# Mutations in a minibinder against the mouse NLRP4C pyrin domain

Our starting design was a helical minibinder of 66 residues that lay with its first and third helices against a helical face of its target. That target was the pyrin domain of mouse NACHT, LRR and PYD domains-containing protein 4C.

The starting binder: SAEEIRQSVWNYAVNNQDDPAGIARFAKRNIRILRREGETTEADRLTRIRGRFVRKAEEQRAAAAQ

The target: MASFFSDFGLMWYLEELNKKEFMKFKEFLKQEILQLRLKQISWTEVKKASREDLANLLLKHYEEKKAWDMTFKIFQKMNRKDLMERAGREIAG

Predicted structure:
């Protein structure tokens, strides 16, 4: 049901970020994982990850809801509230 | 336009979630349009997205072959 959007939706929205924005997303992600005291992931892997790789890493290490919650918060911090709102509408349905 | 194509592929994928091979075919047609119109950056992005659906379709075929 929601797993299709987890498998493909996260990558889809990460592909909306240009190279500079994607690098900034990774920096905010590191801060968010540390701040929320979540299970650590390899920052070497995150640093070199493609948008697809990063989507897969997040869904591998965290529950779908948590991965999206972090992504929405990071989009907001990046001044990409447009992506946060669009993804929220498209996932909700 | 590139934005219309992006939305069209998203809508197709949402409406055809159980047919990743079909999504890949639909995306391929739209990638050709984007490249013809010089929208190379958008065409490359959609190509990467299509790759995800191609791999999903291959996984489904492999599972059915067991």
């Amino acid at each position: 049901m929601a797993s299709f959007f987890s498998d493909f939706g996260l990558m889809w929205y990460l592909e909306e970020l240009n190279k500079k924005e994607f690098m900034k997303f990774k920096e905010f992600l590191k801060q968010e994982i540390l701040q929320l005291r979540l299970k650590q992931i390899s920052w070497t892997e995150v640093k070199k990850a493609s948008r697809e790789d990063l989507a897969n890493l997040l869904l591998k290490h965290y529950e779908e809801k948590k991965a999206w919650d972090m992504t929405f918060k990071i989009f907001q911090k990046m001044n990409r509230k447009d992506l946060m709102e669009r993804a929220g509408r498209e996932i909700a349905g | 336009s590139a934005e219309e194509i992006r939305q069209s592929v998203w809508n197709y994928a949402v409406n055809n979630q159980d047919d990743p091979a079909g999504i890949a075919r639909f995306a391929k047609r739209n990638i050709r349009i984007l490249r013809r119109e010089g929208e190379t950056t958008e065409a490359d992005r959609l190509t990467r997205i299509r790759g995800r659906f191609v791999r999903k379709a291959e996984e489904q075929r492999a599972a059915a072959a067991q």

All structures and binding outcomes here came from computation, not measurement.

On the binder's first helix, Val9, Trp10 and Ala13 covered an aromatic patch that included target Phe4, Phe8 and Trp12, while Arg6 paired with target Glu16. From the third helix, binder Ile49 and Phe53 met the same patch, and binder Arg48, Arg55 and Lys56 formed salt bridges with target Glu15, Glu52 and Asp7, respectively. Each variant was made by mutating the running best, initially this design, and was compared with it.

Variant 1. The mutation p.Glu58Arg reversed a charge on the third helix, where the glutamate had no lasting contact with the target. It was predicted to be neutral and was not kept. The arginine made no lasting contact either, which probably explained the indifference.

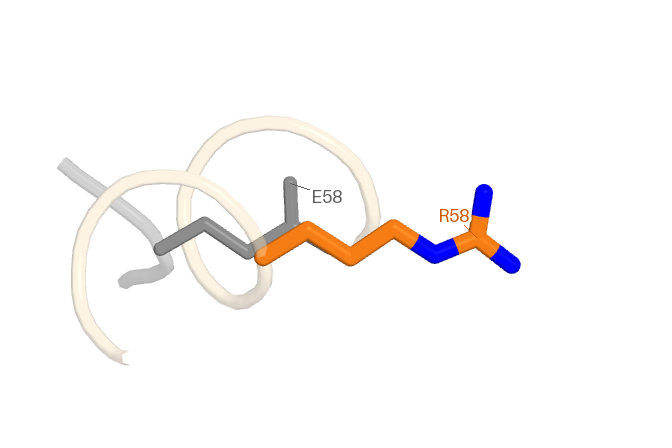
The p.Glu58Arg site, with the old side chain gray and the new one orange; target residues, blue in close-ups, are too distant to appear here. Only one of the repeated predictions is pictured each time, with dashes for its possible hydrogen bonds; the text follows the consensus of the predictions, so the two can differ.

Variant 2. With p.Arg52Asn, the binder gave up an arginine that lay against target Met11 and hydrogen-bonded to the backbone of target Asp7. Predicted binding was weaker. Asparagine touched target Met11 and Glu52 but missed Asp7, suggesting that a short, neutral side chain suited this acidic area less well.

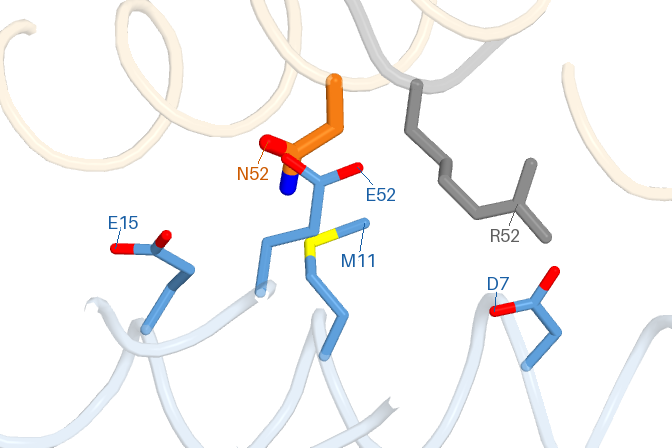
The p.Arg52Asn site with target Asp7, Met11, Glu15 and Glu52.

Variant 3. Next, p.Arg48His replaced the salt-bridge partner of target Glu15, and p.Phe53Leu replaced a ring resting on target Phe4 and Phe8. The pair was computed to be highly unfavorable. The binder could no longer be placed reliably, so there were no contacts to show whether the lost charge or the lost ring mattered more.

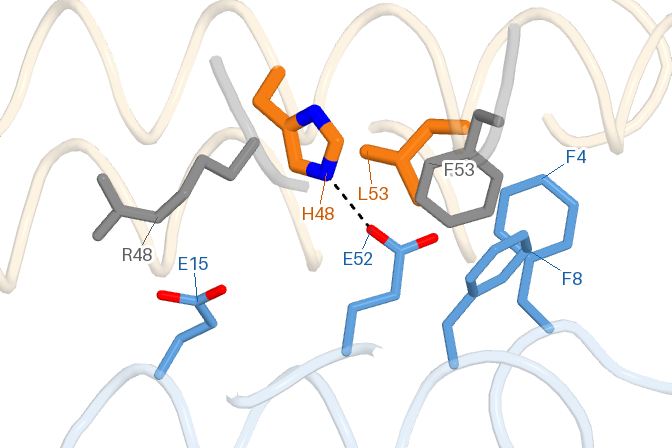
Mutations p.Arg48His and p.Phe53Leu with target Phe4, Phe8, Glu15 and Glu52.

Variant 4. Here p.Arg45His changed a residue touching target Glu15, while p.Phe53Met changed the ring against target Phe4 and Phe8. The modelled interaction got weaker. Both replacements kept those partners, and histidine added a hydrogen bond to the backbone of target Trp12. Charge or aromatic packing may have been worth more than that bond, though neither mutation was tested alone.

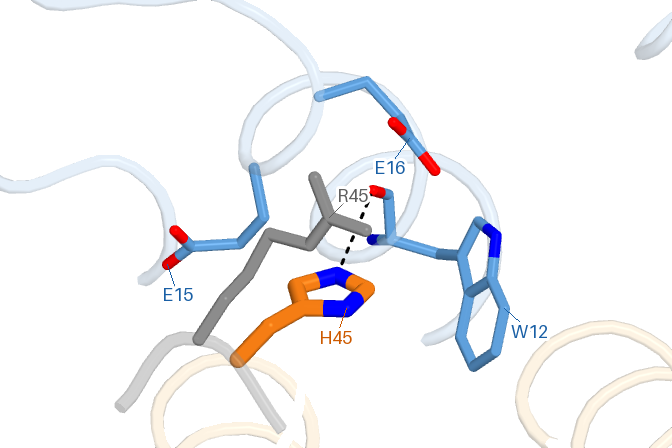
The p.Arg45His site with target Trp12, Glu15 and Glu16.

Variant 5. On the first helix, p.Trp10Phe came with p.Asn11Gln. The tryptophan had spanned target Phe5, Phe8, Trp12, Tyr13 and Glu90, whereas the asparagine had no regular partner. Predicted binding was stronger, and this became the running best. Phenylalanine kept target Phe8, Trp12 and Glu90, while binder Arg52 traded its backbone bond for a salt bridge to target Asp7 and a hydrogen bond to target Asn56. The binder may have settled more comfortably, but we could not credit either mutation separately.

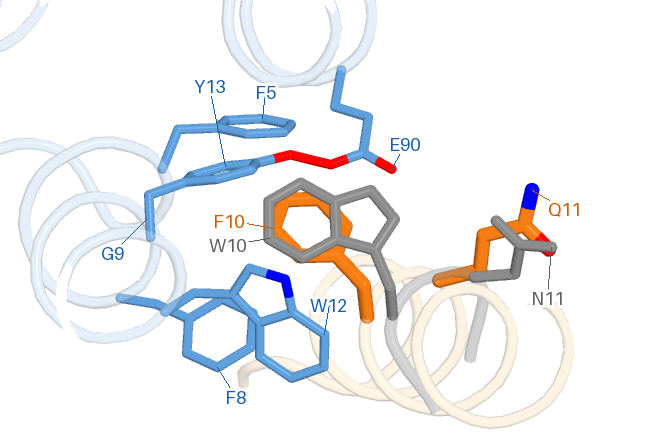
Mutations p.Trp10Phe and p.Asn11Gln with target Phe5, Phe8, Trp12, Tyr13 and Glu90.

Variant 6. The mutations p.Val14Lys and p.Arg52His replaced a valine touching target Phe5 and the arginine now engaging target Asp7, Met11, Glu52 and Asn56. Predicted binding was essentially unchanged, so variant 5 stayed. Histidine hydrogen-bonded to target Glu52 but formed no salt bridges, while lysine bonded to the backbone of target Glu90, Ile91 and Gly93. A gain may have offset a loss.

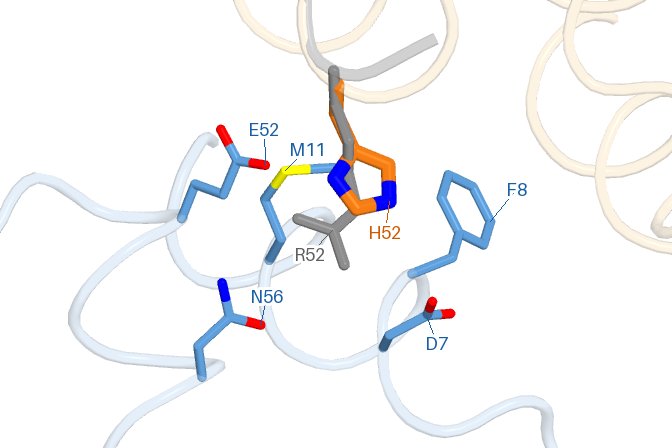
The p.Arg52His site with target Asp7, Met11, Glu52 and Asn56.

Variant 7. This combined p.Gln7Glu, p.Phe10Trp, p.Val14Lys and p.Arg52Phe. The glutamine had grazed target Glu90, the phenylalanine and valine had sat on the aromatic patch, and the arginine had bridged target Asp7 and Glu52. The combination was expected to hurt. Both new rings packed broadly, but binder Glu7 sat near target Glu90 and position 52 lost its salt bridges. Poorer charge matching plausibly outweighed the added packing.

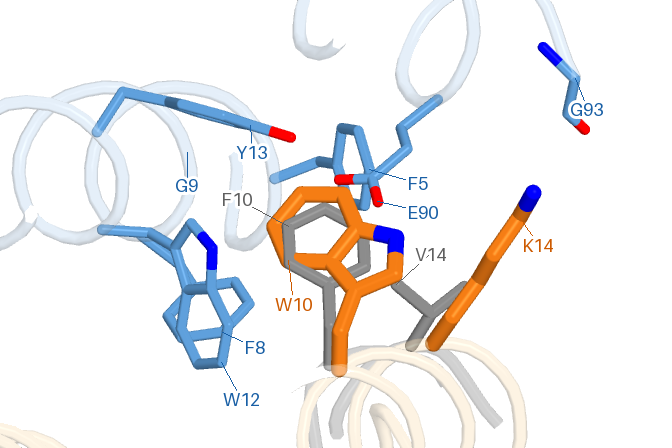
Mutations p.Phe10Trp and p.Val14Lys with target Phe5, Phe8, Trp12, Glu90 and Gly93.

Variant 8. On its own, p.Arg52Thr replaced the arginine paired with target Asp7 and Glu52. It was predicted to be deleterious. Threonine touched target Phe8 and Met11 and hydrogen-bonded to target Glu52. As with asparagine, it probably lacked the reach and charge to engage target Asp7.

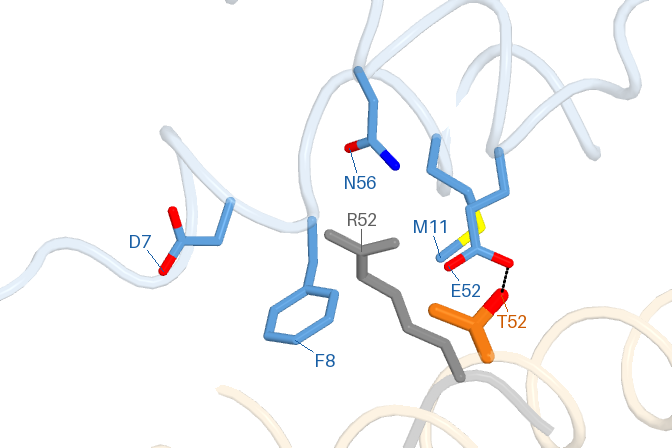
The p.Arg52Thr site with target Asp7, Phe8, Met11 and Glu52.

Variant 9. Together, p.Phe10Leu and p.Phe53Met exchanged rings that between them covered target Phe4, Phe8, Trp12 and Glu90. The result was computed to be unfavorable. Methionine kept the old partners, while leucine traded target Phe8 for Phe5. Flat rings may fit this aromatic surface better than flexible chains, although the two effects could not be separated.

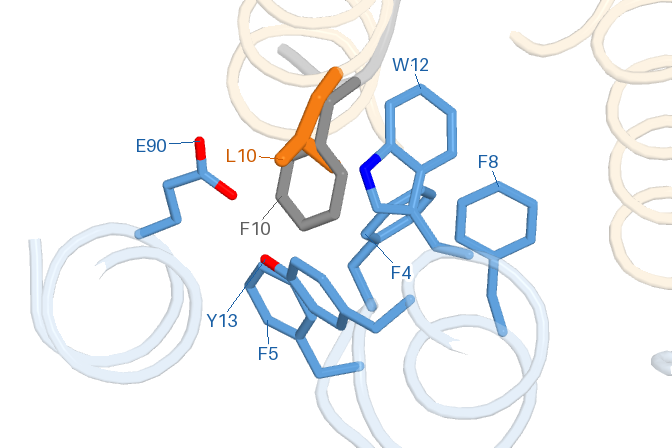
The p.Phe10Leu site with target Phe5, Phe8, Trp12 and Glu90.

Variant 10. The mutation p.Arg6Ile replaced an arginine lying on target Trp12 and paired with target Glu16, and p.Arg52His replaced the one bridging target Asp7 and Glu52. The modelled interaction got much weaker, and no dependable binding arrangement emerged. Histidine had been tolerated in variant 6, which cast suspicion on losing binder Arg6, though Lys14 may have masked its cost there.

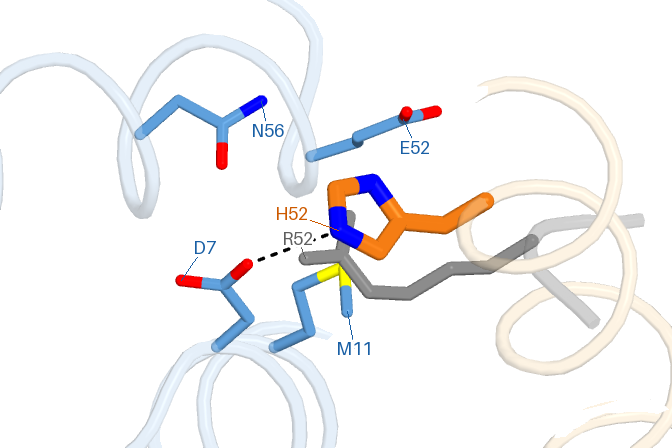
The p.Arg52His site beside target Asp7, Met11, Glu52 and Asn56.

Variant 11. Here p.Phe10Met, p.Val14Lys and p.Gln17Pro altered residues along the aromatic patch, the last in a loop touching target Phe4, while p.Pro20Tyr altered a second-helix residue with no steady partner. Predicted binding was far weaker. Methionine still met the patch, lysine paired with target Glu90, and tyrosine hydrogen-bonded to target Asp7, although the new proline only brushed target Phe4. These contacts hardly explained so large a drop; moving a proline may have strained the backbone.

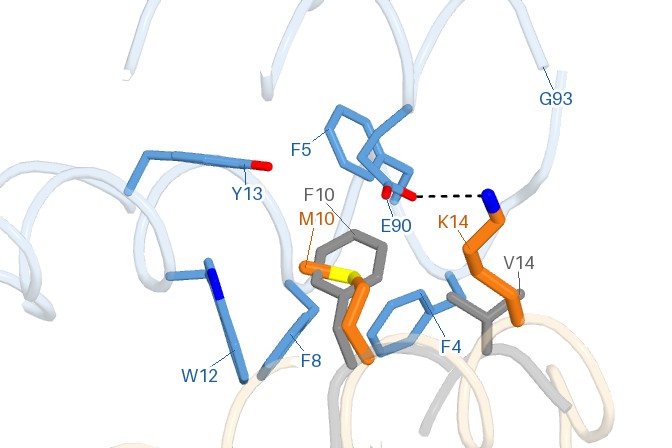
Mutations p.Phe10Met and p.Val14Lys with target Phe4, Phe5, Phe8, Trp12 and Glu90.

Variant 12. The single mutation p.Arg52Lys exchanged the arginine contacting target Asp7, Met11, Glu52 and Asn56. It was predicted to be beneficial and became the running best. Lysine lay along target Asp7, Met11 and Glu52, keeping a salt bridge only to Asp7. Its slimmer tip perhaps placed a positive charge there more easily than arginine's broad guanidinium group.

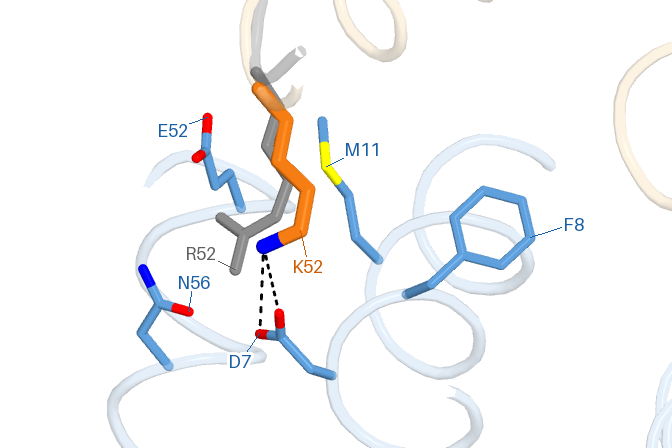
The p.Arg52Lys site with target Asp7, Met11, Glu52 and Asn56.

Variant 13. Then came p.Phe10Trp, p.Asn15Glu, p.Glu42Ala and p.Glu58Arg. Binder Phe10 had touched target Phe8, Trp12 and Glu90, binder Glu42 had sat near target Glu16, and the other two had no lasting contacts. The set was computed to be slightly favorable and was carried forward. Tryptophan extended to target Phe5, Gly9, Tyr13 and Ile91 and hydrogen-bonded to the backbone of target Glu90, while the other new residues had no steady partners. Broader packing or relief of repulsion at binder position 42 could have contributed, but neither was isolated.

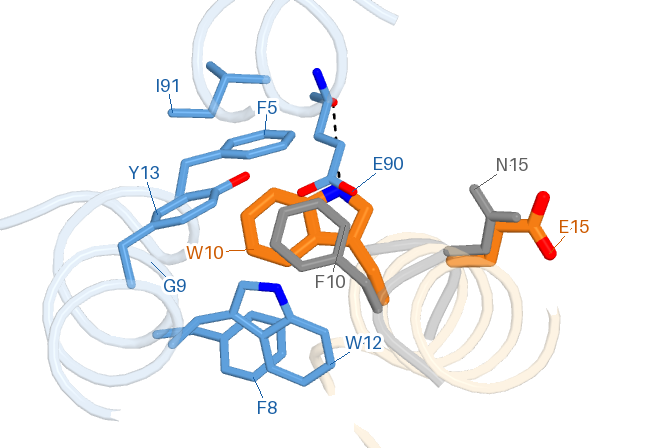
Mutations p.Phe10Trp and p.Asn15Glu with target Phe5, Phe8, Trp12, Glu90 and Ile91.

Variant 14. The pair p.Val14Lys and p.Lys52His replaced the valine on target Phe5 and the lysine paired with target Asp7. It was expected to hurt considerably. Binder Lys14 kept target Phe5 and bonded to the backbone of target Gly93, while histidine contacted only target Met11 and Glu52. The missing salt bridge seemed the likelier cause.

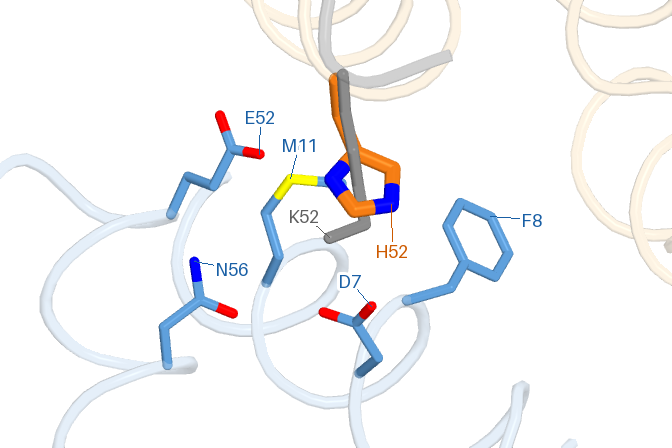
The p.Lys52His site with target Asp7, Met11 and Glu52.

Variant 15. This brought together p.Gln17Trp, p.Arg45Tyr, p.Leu46Ile and p.Arg55Tyr. The glutamine had touched target Phe4 and the leucine had grazed target Trp12; binder Arg45 had held target Glu15 and Glu16, and binder Arg55 had paired with target Glu52. The set was predicted to be strongly deleterious. With the binder's placement uncertain, we could only suspect the removal of positive charges facing acidic residues.

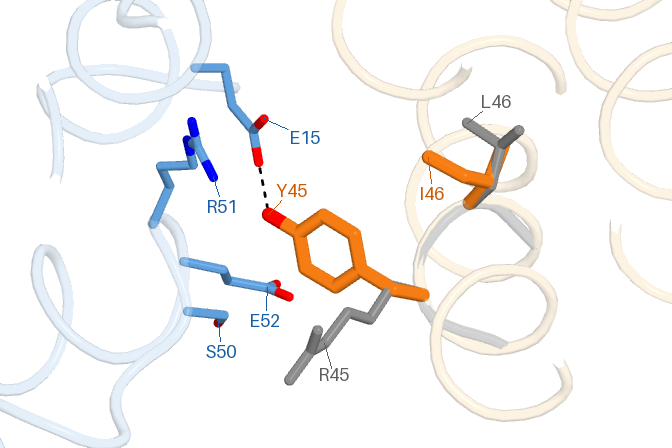
Mutations p.Arg45Tyr and p.Leu46Ile, with the old binder overlaid on the new pose, near target Glu15, Ser50, Arg51 and Glu52.

Variant 16. Now p.Gln7Ser and p.Asp44Arg joined p.Val14Lys and p.Lys52His. The glutamine had skimmed target Glu90, the aspartate had no regular partner, and the valine and lysine had met target Phe5 and Asp7, respectively. Predicted binding was much weaker. Serine and arginine added no contacts, binder Lys14 again reached target Gly93, and histidine again missed target Asp7, suggesting the same cause as in variant 14.

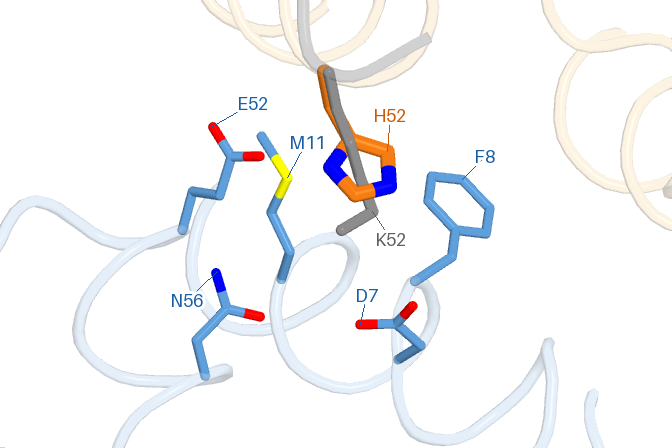
The p.Lys52His site among target Asp7, Phe8, Met11, Glu52 and Asn56.

Variant 17. With p.Trp10Phe and p.Lys52His, the binder exchanged the tryptophan spanning the aromatic patch and the lysine paired with target Asp7. The modelled interaction became far weaker. Phenylalanine covered less of the target and lacked the backbone bond to target Glu90, and histidine formed no salt bridge. Every variant carrying p.Lys52His had fallen sharply, implicating that mutation, although it never appeared alone.

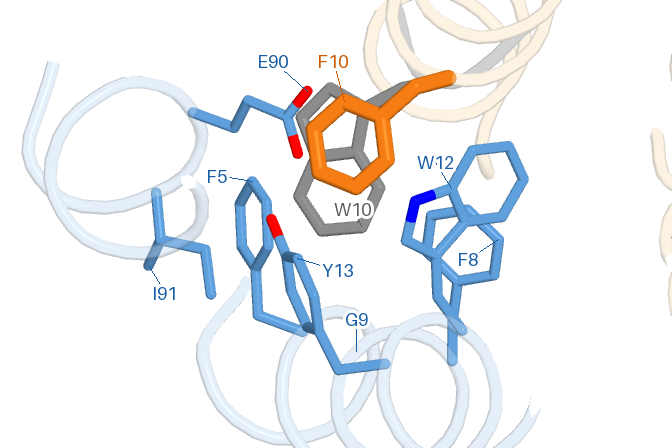
The p.Trp10Phe site with target Phe5, Phe8, Trp12, Glu90 and Ile91.

Variant 18. The mutation p.Gln7Asp changed the glutamine brushing target Glu90, and p.Ile49Leu changed the isoleucine seated on target Met11 and Trp12. Together they were computed to be very unfavorable. Leucine kept both partners and added target Glu15, while aspartate put a negative charge beside target Glu90. Repulsion would fit variant 7 too, but leucine's different branching may also have mattered.

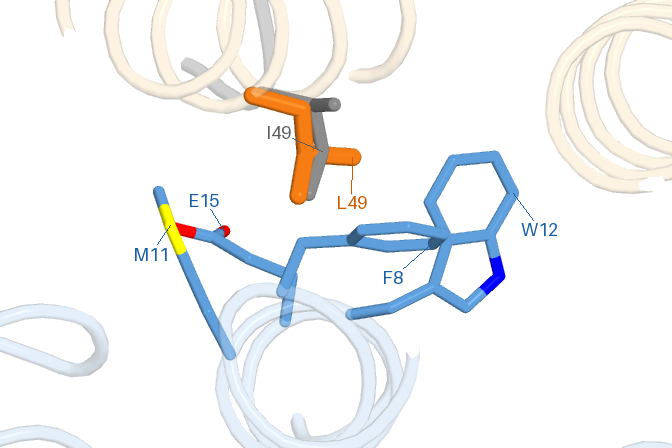
The p.Ile49Leu site with target Phe8, Met11, Trp12 and Glu15.

That left variant 13 as the overall best, with a confidently modelled interface and predicted binding far stronger than at the start. It carried p.Asn11Gln, p.Asn15Glu, p.Glu42Ala, p.Arg52Lys and p.Glu58Arg, with position 10 back at tryptophan.

The final binder: SAEEIRQSVWQYAVENQDDPAGIARFAKRNIRILRREGETTAADRLTRIRGKFVRKAREQRAAAAQ

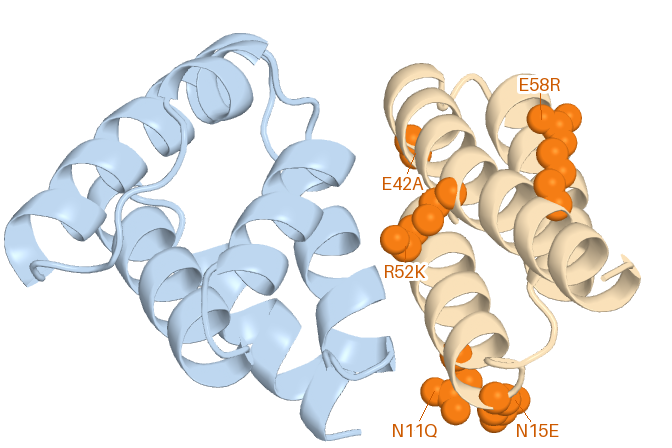
The whole final complex, with the target pale blue, the binder pale orange and side chains that differ from the start as orange spheres.

So what did this target want? The predictions favored a hydrophobic center, with aromatic rings at binder positions 10 and 53, supported by Val9, Ala13, Val14 and Ile49, over target Phe4, Phe5, Phe8, Met11 and Trp12. Both tryptophan and phenylalanine served at position 10, and no variant compared them in isolation.

Around that center, the predictions favored long, positive side chains. The clearest case was lysine at binder position 52, reaching target Asp7. Binder Arg6, Arg45, Arg48, Arg55 and Lys56 completed the rim, pairing in the final model with target Glu90, Glu16, Glu15, Glu52 and Asp7, respectively.

The predictions disfavored short, neutral residues at binder position 52. On the less certain evidence of combined mutations, they also argued against histidine in place of that lysine, stripping the rim's arginines, replacing the central rings with nonaromatic chains, and putting an acid at binder position 7, beside target Glu90.